The target is protein farnesyltransferase/geranylgeranyltransferase type-1 subunit alpha.

Target sequence: MVDQNQEHKSDSPDLYDTADVFNYVLYRDRPEWKDVQPIAQDDGPARVVQIAYSTKFSDVYDYFRAVLKSGEKSLRALSLVTDAITLNPANYTVWIYRLEIVKHLKADLHNELDYISNVIREFTKNYQVWQYRKTIVEMLNDPSGELEFTADILDMDSKNYHAWQYRQWVLTTFRSYNNS

Starting minibinder sequence: MSFVERLKAMFDEMEDQVDENDGFFSDEDFEALKEEYGFGDLTREELMQLFDELEFAEENNLEFEALQ

This is the structural model for those sequences.
Amino acid sequence: MVDQNQEHKSDSPDLYDTADVFNYVLYRDRPEWKDVQPIAQDDGPARVVQIAYSTKFSDVYDYFRAVLKSGEKSLRALSLVTDAITLNPANYTVWIYRLEIVKHLKADLHNELDYISNVIREFTKNYQVWQYRKTIVEMLNDPSGELEFTADILDMDSKNYHAWQYRQWVLTTFRSYNNS
Amino acid sequence: MSFVERLKAMFDEMEDQVDENDGFFSDEDFEALKEEYGFGDLTREELMQLFDELEFAEENNLEFEALQ
């Protein structure tokens, strides 16, 4: 009998490009998740339903629906939500729930700002990623890196509506800080 | 124009107006385009969510069906 309760994900320095395929384990095959019953998608009002969904996509979102229903706000739920965001950053429910987890765990908001910076660089035209950044900066009440960040994005895409709107929000909301 | 075609056209026009005006695009400009493209019944948040979903569908070669 193999003991599957041990996790050693942080100590695997030998990853190769093809190793990612062999190293990924579906949530339904993770012993540490066996207490969770995944919830399949209801095909009713969903707008992007069943077309080209991979097994990995369905697996992650089946577990997200279960966690959302139970209300679990844990480190493993944060990791699951991170995977769900990478798969579909357009899902606004996953962003709302991420924020609830971050607040519940009292996660380091500077680390969260670093996280959203990386996500925005990948999905620069997604509305939800910019709204999430705004929320984190409001909670920090500290805009000190935001003009440089938006300038970087606008150098890559000078007509990015979201980056310009966010930059204007920073300038108007934190005027005394930015004018100094 | 189909719903999807109008959604794409509005987003493209938003980017063009932002580019033409050195980043400026007012709430009034947004509401004017929203009415012009026939999305007057949608809130800003609903419309922005549809833009996100369209981008996701196109990046993944999925068919996008309009929310109704």

All structures and outcomes here are model predictions, and experiments might show something different.

The first design mutates the starting binder with E45K and is predicted to be deleterious. Glu45, on the binder's third helix, lies against target Tyr127 and hydrogen-bonds to it, whereas lysine hardly reaches that residue. The cost may come from the looser contact or from the reversed charge. The starting sequence remains the parent, the best design so far and the base for the next mutation.

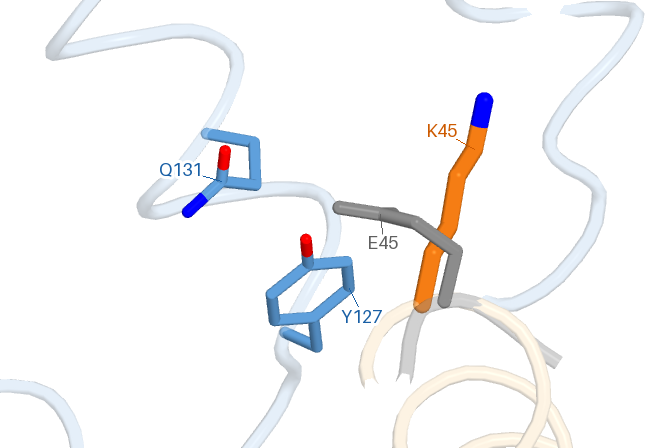
E45K beside target Tyr127 and Gln131, with the old side chain in gray, the new one in orange and target residues in blue. The close-ups each come from a single predicted structure, whose polar contacts are dashed; the text follows the consensus of the predictions, so the two can differ.

F25L, in a binder loop, is also predicted to be deleterious. Phe25 rests on target Tyr161 while its backbone hydrogen-bonds to target Gln165. Leucine keeps the Tyr161 contact, but the hydrogen bond disappears, suggesting that the larger ring helps hold the loop backbone in position. Phe25 stays.

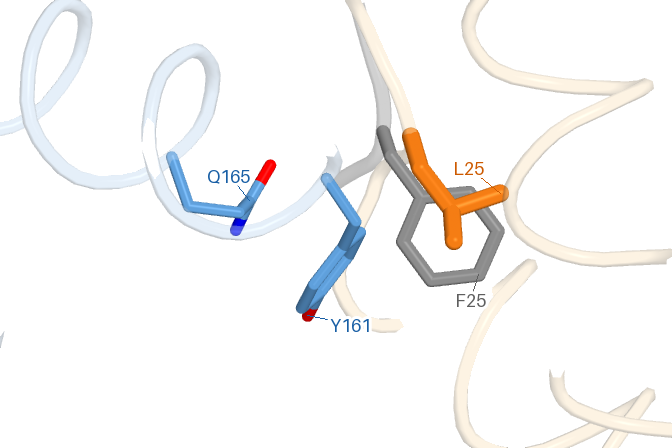
F25L with target Tyr161 and Gln165.

On the third helix, D52H is predicted to be strongly deleterious. The parent's Asp52 nestles against target Ala90, Asn126 and Tyr127, hydrogen-bonding to Asn126 and to the backbone of Tyr127 and Gln128. With histidine, the binder cannot be placed reliably. A compact carboxylate is well suited to accepting bonds from backbone amides, and a bulkier, mostly uncharged ring probably cannot take over that role.

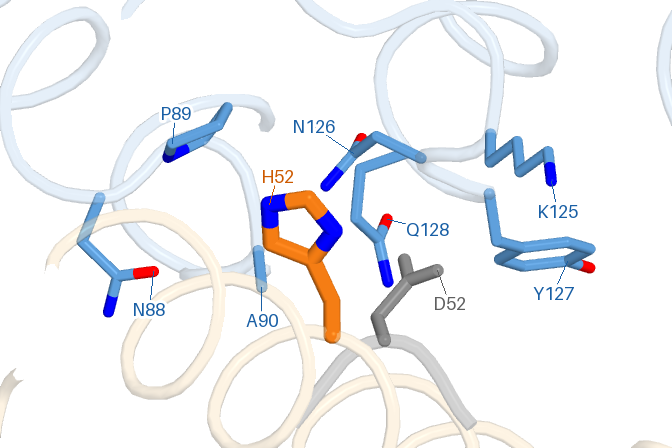
D52H among target Ala90, Asn126, Tyr127, Gln128 and their neighbours.

The design carrying M48I, one turn earlier on that helix, is predicted to be strongly deleterious. Met48 contacts target Tyr127 and Tyr161, while the isoleucine design has no dependable bound arrangement. Isoleucine is still hydrophobic, so shape is the likelier problem: it branches next to the backbone, which may suit neither the helix nor the space by these rings.

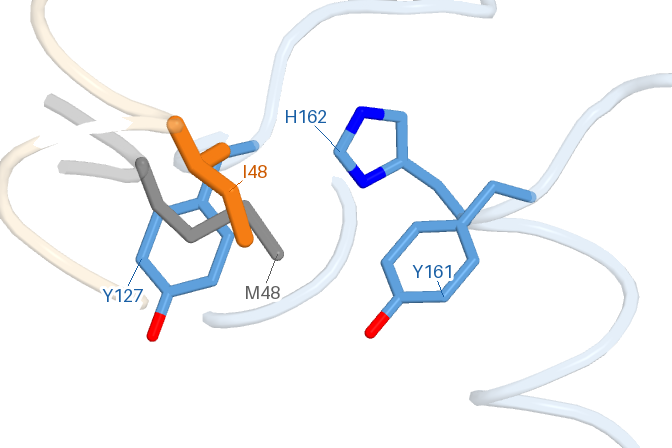
M48I with target Tyr127, Tyr161 and His162.

M48L, at the same position, is predicted to be beneficial and becomes the parent. Leucine preserves the contacts with target Tyr127 and Tyr161. Elsewhere, binder Phe30 now meets target Tyr161 and binder Phe56 meets target Tyr53. Leucine branches one carbon farther out than isoleucine and is less flexible than methionine, so it may seat the helix better. Binder Glu45 loses its hydrogen bond to target Tyr127, which suggests that this bond is dispensable.

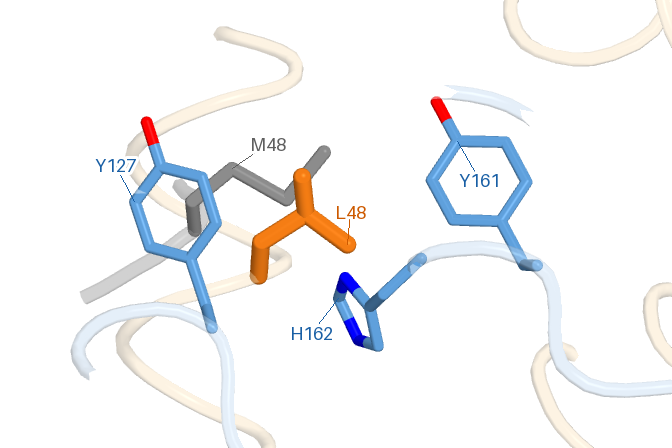
M48L with target Tyr127, Tyr161 and His162.

On this parent, the first-helix mutation E15Q is predicted to be strongly deleterious. Glu15 forms a salt bridge with target Lys125 and leans on target Lys159, though it also lies near the target's negatively charged Asp157. Glutamine retains only the Lys159 contact, so the salt bridge seems to outweigh any repulsion. Binder Phe30 and Leu48 also lose target Tyr161, and binder Phe56 loses target Tyr53, while binder Leu67 picks up target Val48. Glu15 is kept.

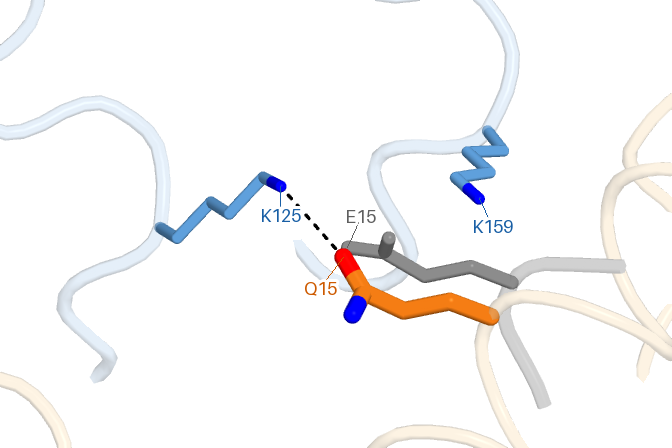
E15Q beside target Lys125 and Lys159.

L62I, in the loop after the third helix, is predicted to be beneficial. Leu62 touches target Ile51, and isoleucine holds that contact while also reaching target Tyr53. A loop can accommodate branching near the backbone more readily than a helix, and the new shape may fit this hydrophobic patch better. The parent now carries M48L and L62I.

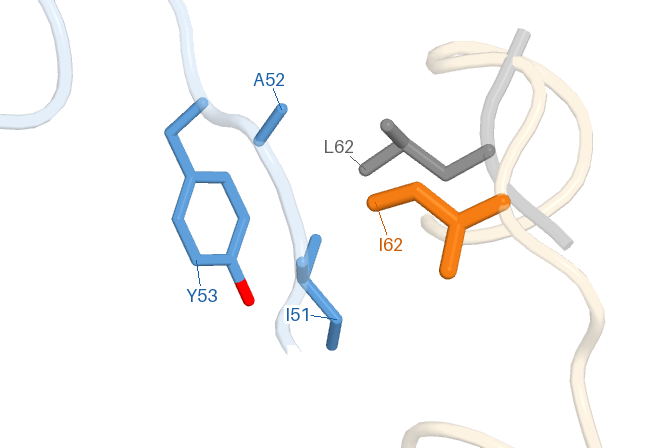
L62I with target Ile51, Ala52 and Tyr53.

Shortening a third-helix side chain with Q49A is predicted to be neutral. Gln49 hydrogen-bonds to target Gln128 and to the backbone of target Ala90, whereas alanine only grazes target Tyr127 and Gln128. Those bonds appear to add little, perhaps because the polar groups must give up bonds to water to form them. The mutation is not carried forward.

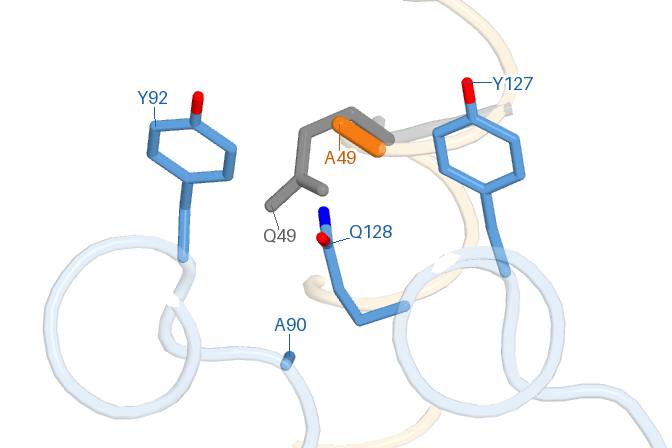
Q49A with target Ala90, Tyr92, Tyr127 and Gln128.

Back on the first helix, E15A is predicted to be deleterious. Like glutamine, alanine stays in touch with target Lys159 but gives up the salt bridge to target Lys125, again pointing to the value of the negative charge. The contacts at this position do not explain why alanine costs less than glutamine, although the losses elsewhere seen with E15Q do not recur.

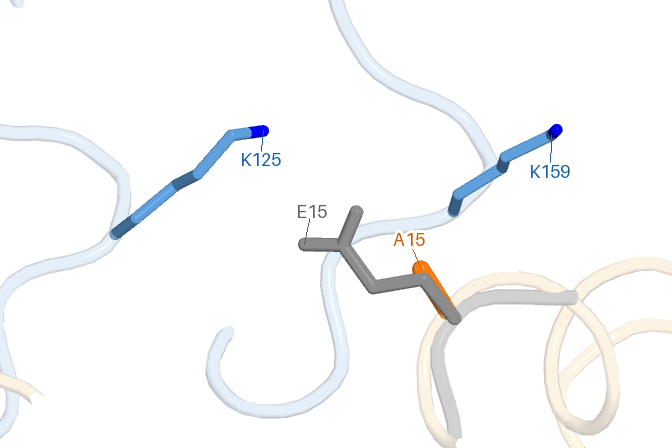
E15A beside target Lys125 and Lys159.

Its neighbour on the helix takes the mutation M14Y, which is predicted to be strongly deleterious. Met14 lies against target Tyr161 in the parent, and with tyrosine the binder's position becomes uncertain. A flexible methionine can mould itself to an aromatic face, whereas a rigid ring may find no room among the other binder residues gathered there.

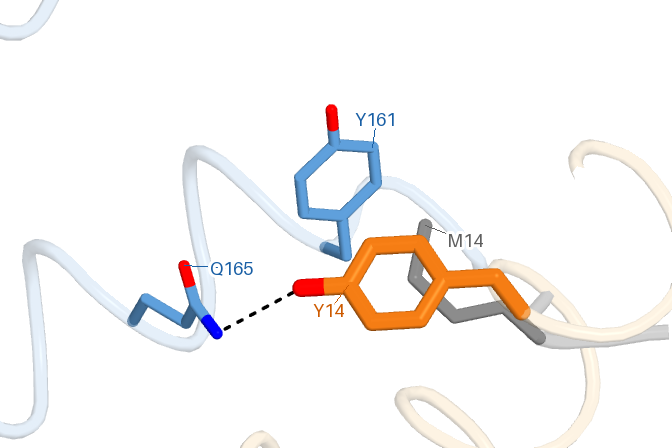
M14Y with target Tyr161 and Gln165.

E53S, on the third helix, is predicted to be neutral. Both glutamate and serine only brush target Ala90, as expected of a position at the rim of the interface. Binder Gln49 meanwhile trades its hydrogen bonds to target Ala90 and Gln128 for contact with target Tyr127, a further sign that those bonds matter little. The parent is unchanged.

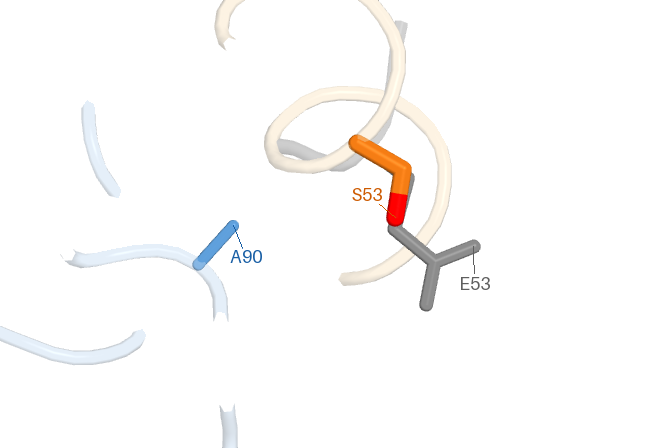
E53S next to target Ala90.

The V18F design is predicted to be strongly deleterious. Val18, on the first helix, tucks against target Lys159, Tyr161 and Trp164, and phenylalanine leaves no trustworthy model of the complex. Two aromatic rings and the hydrocarbon stem of a lysine make a good setting for a small nonpolar group, but probably too tight a one for a phenyl ring.

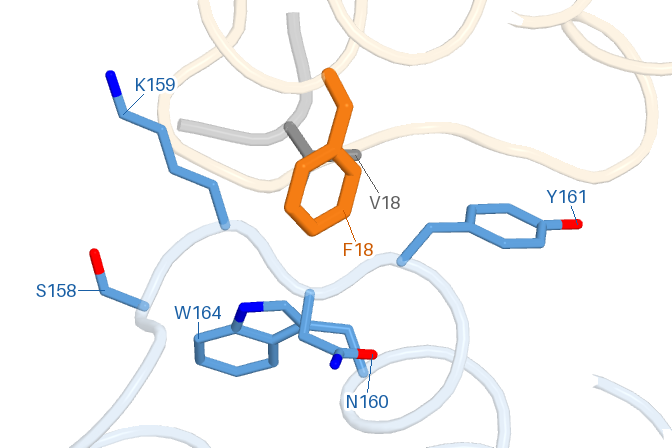
V18F among target Lys159, Tyr161, Trp164 and their neighbours.

D52E lengthens the third-helix aspartate by one carbon and is predicted to be strongly deleterious. The binder no longer docks convincingly, so nothing can be said to replace the hydrogen bonds from Asp52 to target Asn126 and the backbone of Tyr127 and Gln128. Together with D52H, this suggests that the site needs a carboxylate at just the reach of aspartate, and that charge alone is insufficient.

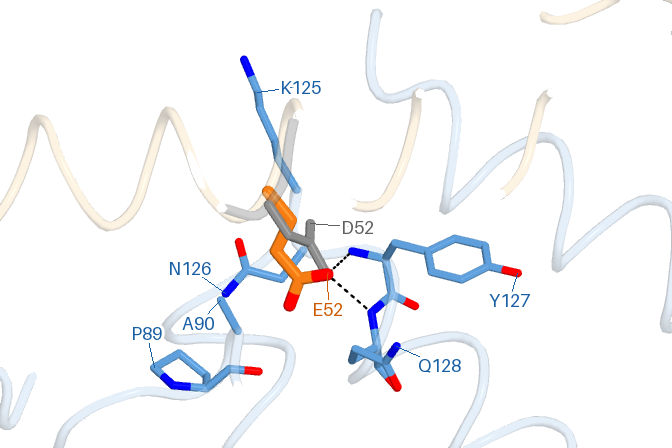
D52E among target Ala90, Asn126, Tyr127, Gln128 and their neighbours.

Reversing a first-helix charge with E15R is predicted to be strongly deleterious. Where Glu15 pairs with target Lys125 and touches target Lys159, arginine yields no reliable binding mode. It would put a positive charge near both lysines, probably adding repulsion to the loss of the salt bridge. Glu15 again stays.

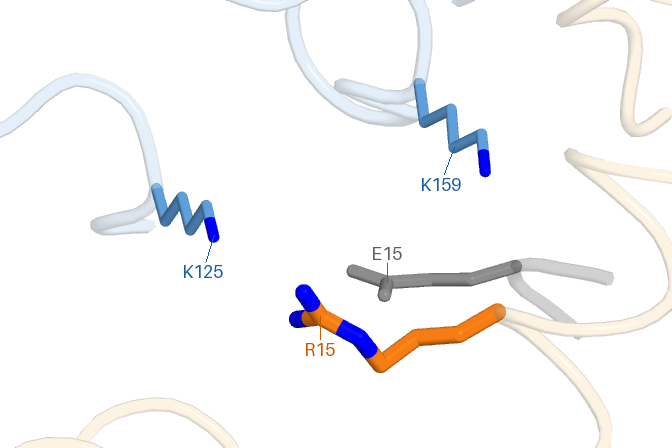
E15R beside target Lys125 and Lys159.

V18Y, on the same helix, is likewise predicted to be strongly deleterious. Valine's fit against target Lys159, Tyr161 and Trp164 gives way to a complex too uncertain to interpret. Adding a hydroxyl does not rescue the ring, and the similar outcomes for tyrosine and phenylalanine point to excess bulk.

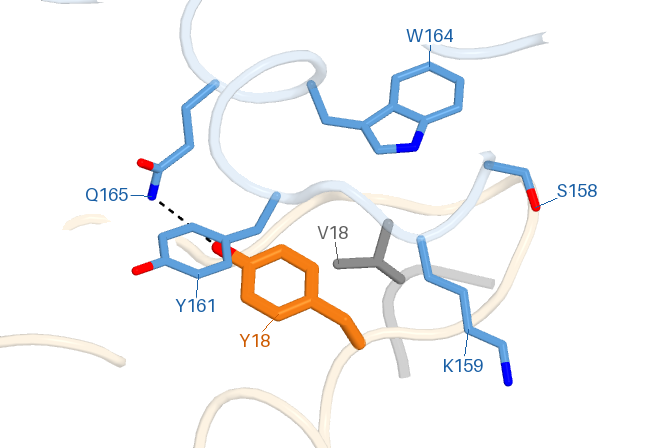
V18Y among target Lys159, Tyr161, Trp164 and their neighbours.

F11Y, earlier on the first helix, is predicted to be beneficial and is kept. Phe11 touches target Lys125 in the starting design but has no consistent target contact in the parent. Tyrosine settles against that lysine. Its ring can lie along the lysine's hydrocarbon stem, and its hydroxyl may suit the polar surroundings, although no new hydrogen bond from it is seen.

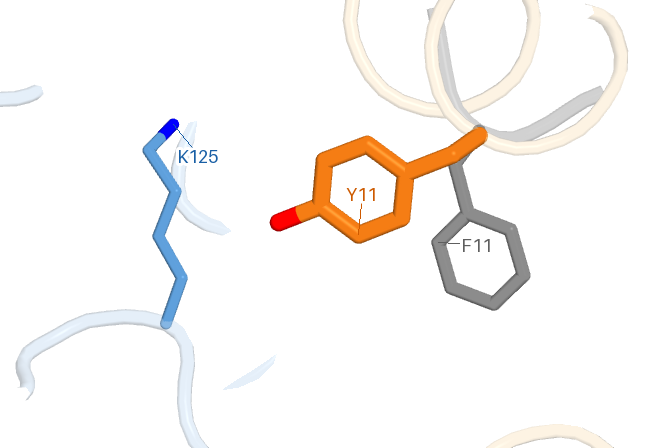
F11Y next to target Lys125.

The best design overall combines F11Y, M48L and L62I. Relative to the start, the combination is predicted to be strongly beneficial, and its interface is modelled with confidence.

Final sequence: MSFVERLKAMYDEMEDQVDENDGFFSDEDFEALKEEYGFGDLTREELLQLFDELEFAEENNIEFEALQ

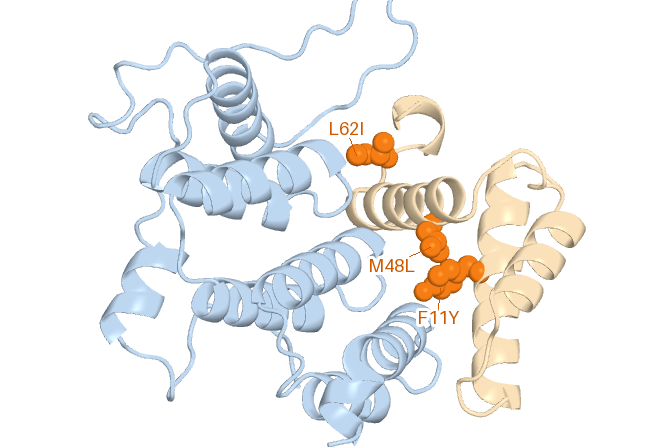
The whole final complex, with the target in pale blue, the binder in pale orange and the side chains changed by F11Y, M48L and L62I as orange spheres.

For this target, the predictions favor a binder with closely fitted nonpolar side chains around target Tyr127, Tyr161 and Trp164. That means leucine at binder position 48, a small valine at 18, a flexible methionine at 14 and phenylalanine at 25. They also favor two acidic anchors on the binder: Asp52, which hydrogen-bonds to the target's Asn126 to Gln128 stretch, and Glu15, which pairs with target Lys125.

Beyond this core, they favor binder Tyr11 against target Lys125 and binder Ile62 against target Ile51. The contact between Ile62 and target Tyr53 is absent from the final model, so it is an uncertain explanation for that gain. The final model also shows a salt bridge from binder Asp16 to target Lys159, a hydrogen bond from binder Arg44 to target Tyr161, and binder Phe56 against target Phe57 and Asn88, though no mutation tests these. Binder positions 49 and 53 accept smaller residues with little predicted effect.

The changes to avoid in the binder are aromatic rings at 18, tyrosine at 14, isoleucine at 48, leucine at 25, lysine at 45, a longer or bulkier replacement for Asp52, and loss or reversal of the negative charge at 15.